# Side-chain chemistry at an antibody interface with phage tail protein I

A binder for this site on phage tail protein I, from an Acidobacteriota bacterium, must cover exposed aromatic residues on a loop while accommodating the polar and charged groups of nearby helices. Burying the former is generally favourable, whereas burying the latter costs energy unless new partners replace the water they lose. The binder here is an antibody Fv, altered by successive swaps to the best version so far, the working design. All structures and binding outcomes are computed, and none has been tested by experiment.

The target sequence, possibly a single domain of the protein, is: MSTELDRLYRGPDPGELPFGGVGTIILDAVCREPAPEVLERVRSVLSVVATKTRSTWPSDTEWQELLPPWFSAKLRVYTQAESDEIMARRRRKGWFEIPWDYGSWLDGIKERVWQWWRADIDGPYLRIELALESWPYSVGALEYLIKAAGARTVSVKE

The starting heavy and light chains are: VH: QVQLVQSGAEVKKPGSSVKVSCKASGGTSSIYADSWVRQAPGQGLEWMGGIIPKFGTANYAQKFQGRVTITADESTSTAYMELSSLRSEDTAVYYCARLEFSRKTGRIISTVWGQGTLVTVSS VL: AIRMTQSPSSVSASVGDRVTITCRASQGFSEFSAWYQQKPGRAPKLLISTNGSLQSGVPSRFSGGGSGRGFTLTISSLQLEDFATYYCQQFSSGRETFGQGTKVEIK

Modelled complex:
Amino acid sequence: MSTELDRLYRGPDPGELPFGGVGTIILDAVCREPAPEVLERVRSVLSVVATKTRSTWPSDTEWQELLPPWFSAKLRVYTQAESDEIMARRRRKGWFEIPWDYGSWLDGIKERVWQWWRADIDGPYLRIELALESWPYSVGALEYLIKAAGARTVSVKE
Amino acid sequence: QVQLVQSGAEVKKPGSSVKVSCKASGGTSSIYADSWVRQAPGQGLEWMGGIIPKFGTANYAQKFQGRVTITADESTSTAYMELSSLRSEDTAVYYCARLEFSRKTGRIISTVWGQGTLVTVSS
Amino acid sequence: AIRMTQSPSSVSASVGDRVTITCRASQGFSEFSAWYQQKPGRAPKLLISTNGSLQSGVPSRFSGGGSGRGFTLTISSLQLEDFATYYCQQFSSGRETFGQGTKVEIK
Repeated sequence: MSTELDRLYRGPDPGELPFGGVGTIILDAVCREPAPEVLERVRSVLSVVATKTRSTWPSDTEWQELLPPWFSAKLRVYTQAESDEIMARRRRKGWFEIPWDYGSWLDGIKERVWQWWRADIDGPYLRIELALESWPYSVGALEYLIKAAGARTVSVKE
Repeated sequence: QVQLVQSGAEVKKPGSSVKVSCKASGGTSSIYADSWVRQAPGQGLEWMGGIIPKFGTANYAQKFQGRVTITADESTSTAYMELSSLRSEDTAVYYCARLEFSRKTGRIISTVWGQGTLVTVSS
Repeated sequence: AIRMTQSPSSVSASVGDRVTITCRASQGFSEFSAWYQQKPGRAPKLLISTNGSLQSGVPSRFSGGGSGRGFTLTISSLQLEDFATYYCQQFSSGRETFGQGTKVEIK
């Protein structure tokens, strides 16, 4: 049985089927930057993630040293006061976008119910297949990482 | 189009158990969870637990762990919630709800509720 | 377990007012909260799904959004039938959490 770290670089073993009965999903990314470079940046983050389990999960402080600086720079650390102010503004003006919170991104990755299966590149297109551990799933944290790495768009394929 | 019909109201003594049924009719081939939520008089909604039949295991709120059992019988399209060691504080309306998920996004796309079952616990 | 803190707990408002309700989750990885309306003696009714969509038959004056830990429900021009209690919900990893509710009352 391949590990997620193995699959991140080499995909599954020949003939290996996704674990569980839940199946897979596919993310289609259209890359603004060269697709191989986007994939390498994604791998630079996920190779660290793939070595951790929920029981071995580093603290938020320890993650500051583990995450590549290029990616950690794209996350925000909101103080309680900043968070309260954002929520007050949303109460007045309705919804607006903000950068991903550092802790929220880490929570999303820690609690993910997917594992990397394989990736394929075709010109500017990066296709990522994920094996699902359970349902429901969320890929928002991964989508953010892929966009931060140089993708213009990321969507779940039907 | 899914409809959920629950079993009728019950009056129980402290220390006993209650088992509420929730029968689904109509429906789809969507991925779903059968969820149980209660509401004490004048209080908010309180999730008790649920089951996602595709995975076969139930999840319970910590408050009810050890007292609640949730099961589903797919052959009869019926879910069950059993709450044991009843106390007067368990007096509430008990709802079942079916949460339908998008296979593509994994997010809730609809929720259908049963009519509720009043359980009164009194000596 | 995820806690959902809903604000305000109640609001007194007039027909035509803009009302905004917020929820804050103790953990964040869901981009949207589901929103429910409940009138006395009735089961809750889903207004906005976690994909952000209004349910069939729900007026366009209702809107919602959220990411990370913060979620909102807005009623742009309150109508008489909108006086009710509203709940947010998050569903993750087979578990659900409801906010404590916001009662919208006539002024």

Residues are numbered sequentially along each chain, not by an antibody convention. Binder residues are labelled heavy or light, and unlabelled residues belong to the target.

At the outset, heavy I31, I52, F55, F101 and R103 gather around the target's W135, while the backbone of heavy CDR3 hydrogen-bonds to Y137. The light chain reaches the helices, where light R69 forms a salt bridge with D107.

## Heavy CDR3 and the W135 loop

In this binder, heavy G106->L is predicted to reduce binding. The glycine, in CDR3, only grazes W135, P136 and Y137, and with leucine the complex has no reliable placement. A bulky side chain may not fit so close to the target loop, or CDR3 may need a backbone shape that glycine adopts more easily. The starting sequence remains the working design.

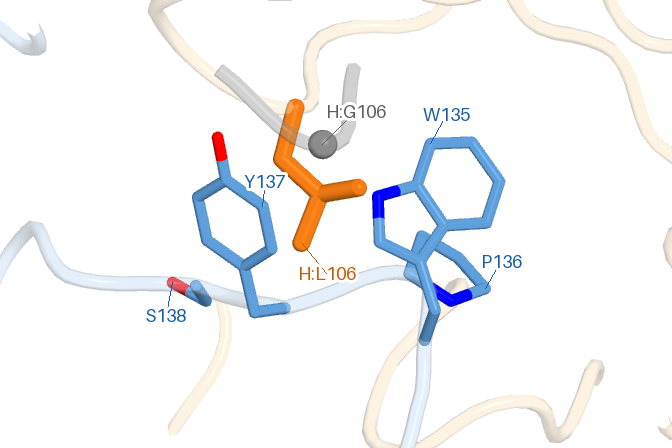
Heavy G106->L beside W135, P136, Y137 and S138, with the old side chain in gray, the new one in orange and target residues in blue. In every panel, a dashed line is a polar contact in that particular model; the text counts only contacts that most of the models share.

Predicted affinity after heavy R103->S is also reduced. This CDR3 arginine lies against W135 and uses its backbone to hydrogen-bond to Y137. The serine design cannot be docked with confidence. Since serine could in principle keep the backbone bond, the likelier loss is the long side chain covering the tryptophan. Arginine stays.

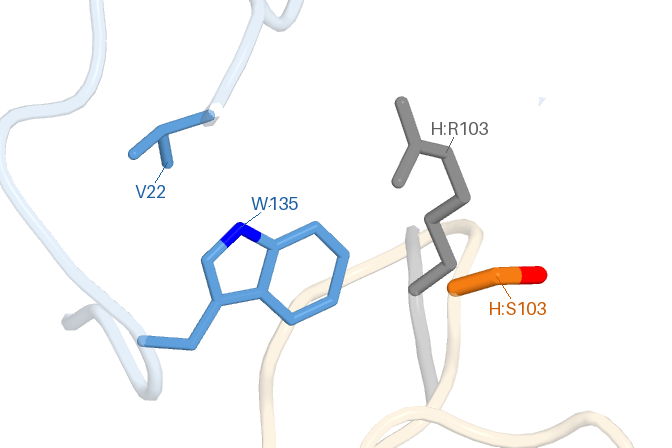
Heavy R103->S, shown with V22 and W135.

Per the model, heavy F101->V/light Q27->H probably lowers affinity for the target. Heavy F101 rests on W135 and P136, whereas light Q27, in CDR1, only brushes D107. No dependable pose emerges for the new design. Losing the aromatic ring is a plausible cause, but the swaps cannot be separated, and both are dropped.

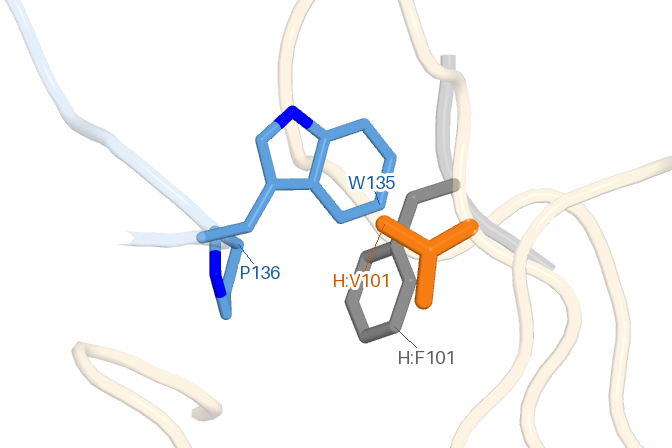
Heavy F101->V, shown with W135 and P136.

## Heavy CDR2 and its neighbouring loops

As for heavy I52->T/K54->N, the binder ends up binding better in the prediction. In CDR2, the lysine scarcely reaches G21, while the shorter, neutral asparagine settles against V22. Threonine makes less contact with W135 than isoleucine does, and heavy F55 also leaves that ring. The new fit at V22 may outweigh these losses, although neither swap can be credited alone. Both enter the working design.

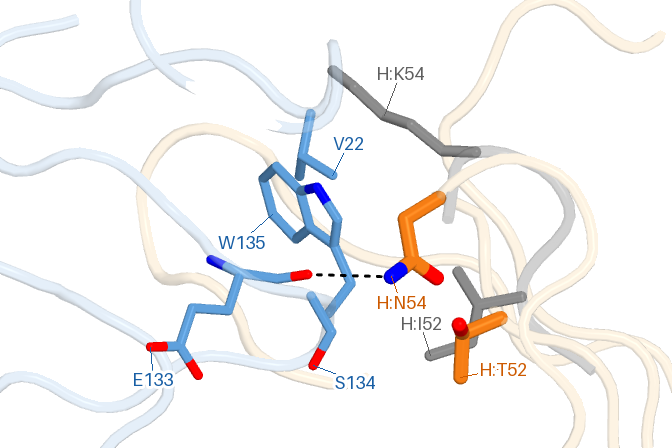
Heavy I52->T/K54->N near V22, E133, S134 and W135, with the old binder superimposed on the new pose.

Within the binding region, heavy F101->M/light G28->S strongly disfavours predicted binding. Methionine replaces the flat ring on W135 and P136 with a flexible chain. Serine adds a side chain to light CDR1 just where the glycine backbone hydrogen-bonds to D107. Either could be disruptive, and without a trustworthy pose the cause stays open. Neither is kept.

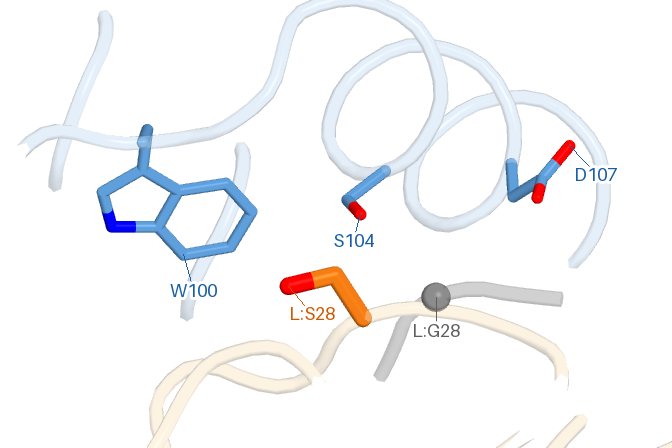
Light G28->S, shown with W100, S104 and D107.

For the heavy N54->E/F101->L design, we would expect much weaker binding than for the working design. Glutamate brings a charge to the position that touches nonpolar V22, and leucine removes the aromatic face from W135 and P136. The model again finds no convincing arrangement, so hydrophobicity alone may not suffice at heavy 101, though the glutamate could equally be responsible. The pair is discarded.

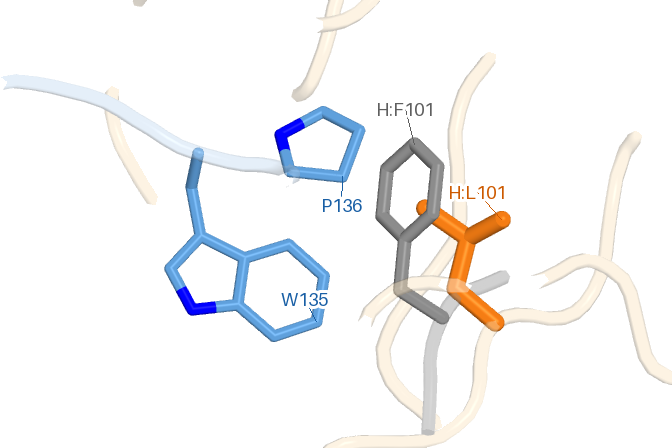
Heavy F101->L, shown with W135 and P136.

## The CDR3 loops of both chains

Heavy L99->W sharply reduces this binder's predicted binding. The leucine, at the base of CDR3, has no persistent contact with the target, yet the tryptophan design has no well-defined pose. Direct contacts do not explain this, but the large ring may displace the loop that carries heavy F101 and R103. Leucine is retained.

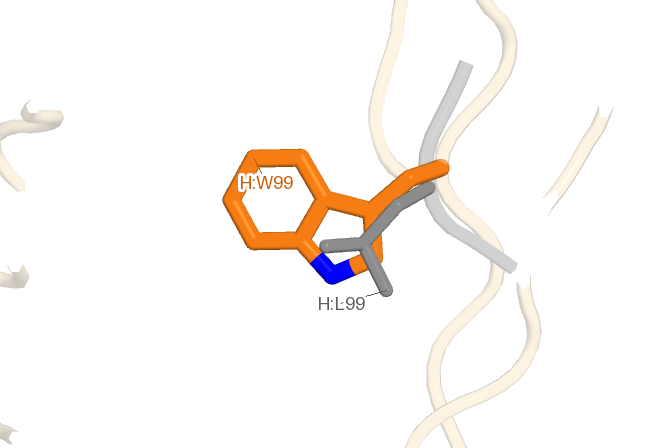
Heavy L99->W, with no target residue close enough to be drawn.

Computed affinity after light E96->G is improved. Neither residue at this CDR3 position makes lasting contact with the target, and the differences appear in the other chain. Heavy T52 now rests on S134, heavy R103 gains a hydrogen bond to the T24 backbone, and heavy N54 exchanges its V22 contact for a hydrogen bond to the G21 backbone. The effect is presumably indirect, through the removed charge or added flexibility. The glycine is carried forward.

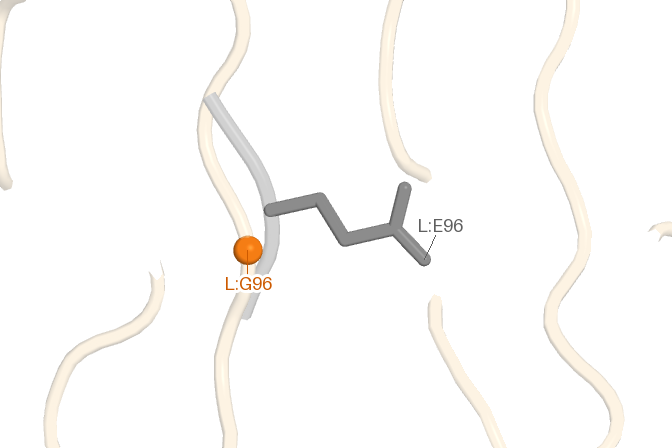
Light E96->G, with no target residue near enough to be shown.

The model suggests that heavy K104->P greatly lowers affinity. In the working design, the lysine backbone hydrogen-bonds to Y137. Proline touches E158 but loses that bond, and heavy T52 comes away from S134. Proline has no amide hydrogen and restricts the backbone, which probably makes it unsuitable for a segment that binds through its main chain. Lysine stays.

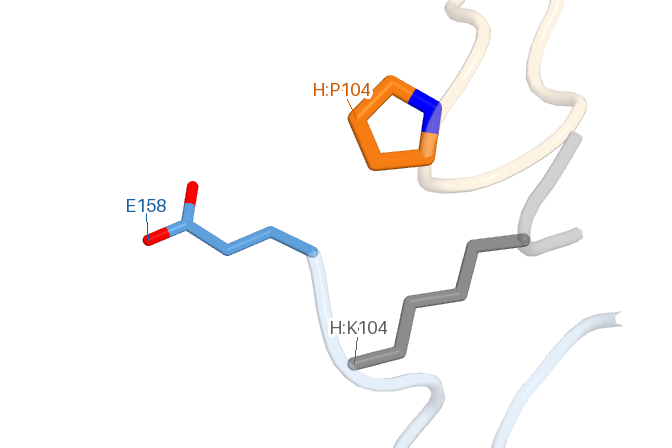
Heavy K104->P beside E158, with the old binder superimposed on the new pose.

## The surface from E133 to S138

With heavy T52->V/light F32->L, the binder is predicted to bind better. Valine, similar in shape to threonine but nonpolar, moves the contact from S134 to W135. In light CDR1, the phenylalanine has no stable contact, whereas leucine nestles against P136, Y137 and S138. Heavy F55 gains contact with V22 and E133, and light F29 with S138.

In exchange, heavy P53 leaves W135, and the hydrogen bonds from heavy N54 to G21 and from light R18 to R91 disappear. Closer packing on the loop from both chains probably explains the net gain, though each swap's share is unknown. This becomes the working design.

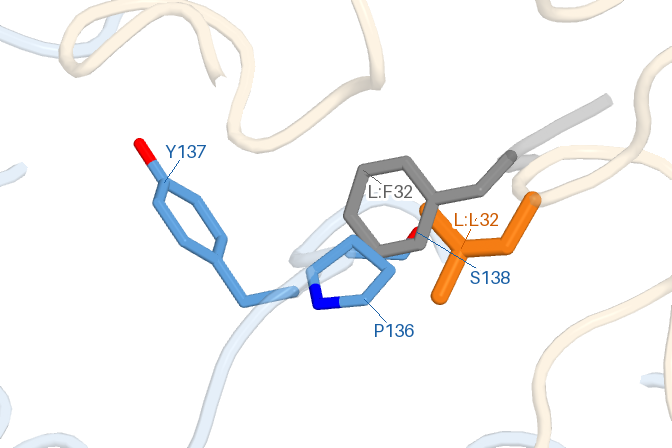
Light F32->L, shown with P136, Y137 and S138.

The pair heavy I31->F/F101->S disfavours binding in the model. Phenylalanine in CDR1 touches W135 as isoleucine does, and serine still reaches W135 and P136. The partners are therefore unchanged, but serine offers far less nonpolar surface, and the ring at heavy 31 may itself fit less well. Neither swap is adopted.

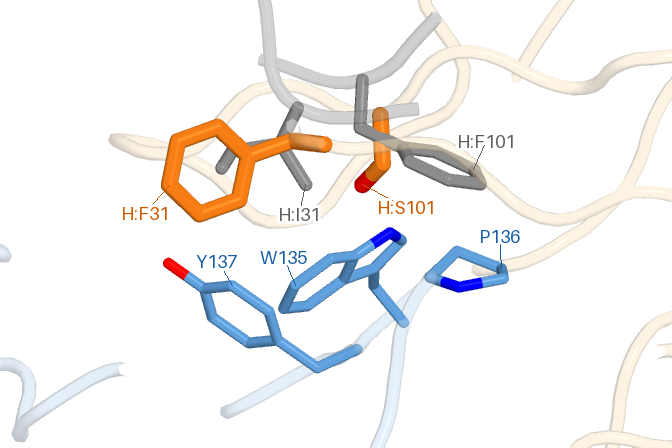
Heavy I31->F/F101->S, shown with W135, P136 and Y137.

For the heavy R103->L design, expected binding is far weaker than the working design's. Leucine preserves the W135 contact and the backbone bond to Y137, but cannot hydrogen-bond to the T24 backbone. Together with the earlier serine, this suggests that the position needs both arginine's length and its polar tip. Arginine is kept.

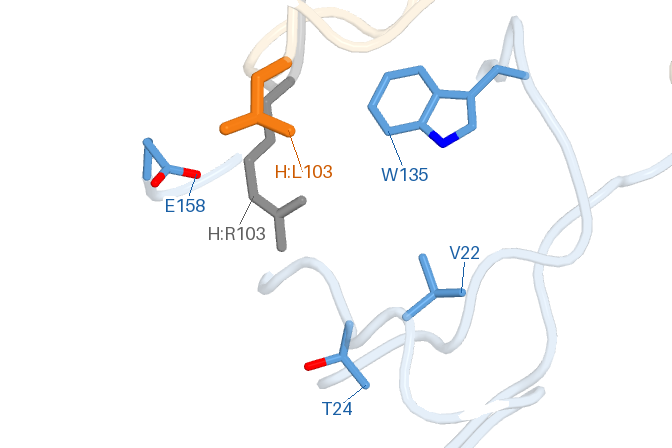
Heavy R103->L, shown with V22, T24, W135 and E158.

In this binder, heavy A33->T leaves predicted binding about the same. The CDR1 alanine has no consistent contact, and threonine just reaches W135. Meanwhile, heavy V52 loses W135 and heavy F55 loses E133, so the added bulk seems only to redistribute the packing. The working design keeps alanine.

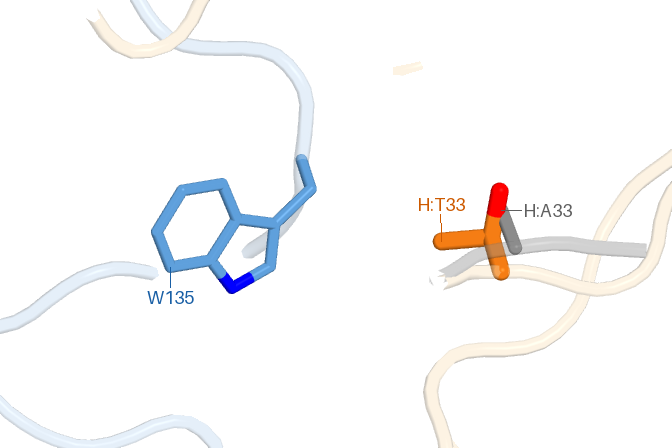
Heavy A33->T, shown with W135.

Modelled affinity after heavy I31->F/P53->S is reduced. Heavy 31 lies on W135 before and after, and neither proline nor serine at heavy 53 engages the target steadily, so the contacts give no explanation. The phenylalanine may be too large, or CDR2 may miss the rigidity of proline. Both swaps are set aside.

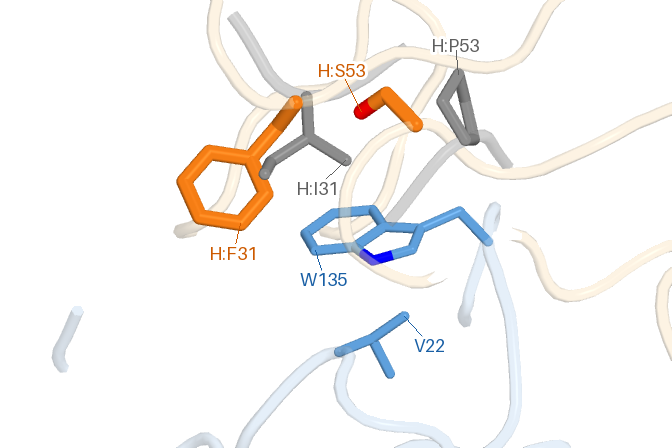
Heavy I31->F/P53->S, shown with V22 and W135.

## The complete interface

The best design carries heavy I52->V/K54->N and light F32->L/E96->G. It has a confidently modelled interface and is predicted to bind far better than the starting antibody.

Its sequences are: VH: QVQLVQSGAEVKKPGSSVKVSCKASGGTSSIYADSWVRQAPGQGLEWMGGIVPNFGTANYAQKFQGRVTITADESTSTAYMELSSLRSEDTAVYYCARLEFSRKTGRIISTVWGQGTLVTVSS VL: AIRMTQSPSSVSASVGDRVTITCRASQGFSELSAWYQQKPGRAPKLLISTNGSLQSGVPSRFSGGGSGRGFTLTISSLQLEDFATYYCQQFSSGRGTFGQGTKVEIK

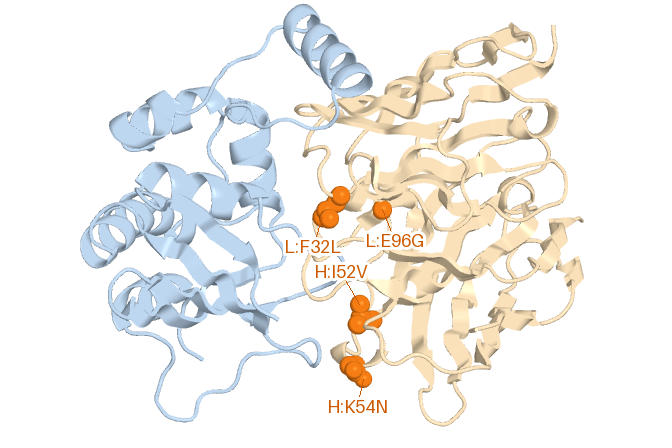
The whole final complex, with the target in pale blue, the binder in pale orange and side chains that differ from the start as orange spheres.

The predictions favour a binder that encloses the W135 to S138 loop from both chains. Aliphatic side chains at heavy 31 and 52 and light 32 suit this surface, as do aromatic rings at heavy 101 and light 91. Heavy R103 covers W135 while bonding to T24, and the backbones of heavy R103, K104 and G106 hold Y137. Beside them, neutral heavy N54 and aromatic heavy F55 cover G20 to V22.

The periphery is more polar. Light G28 and R69 engage D107, light Q27 and S93 hydrogen-bond to E111, and light framework residues meet I86, M87 and R90. Away from direct contact, glycine is favoured over glutamate at light 96.

The predictions argue against added bulk at heavy 99 or 106, proline at heavy 104, and shorter replacements for heavy R103. Every design that replaces heavy F101 or puts phenylalanine at heavy 31 also fares worse, so both changes are best avoided, although neither is tested alone.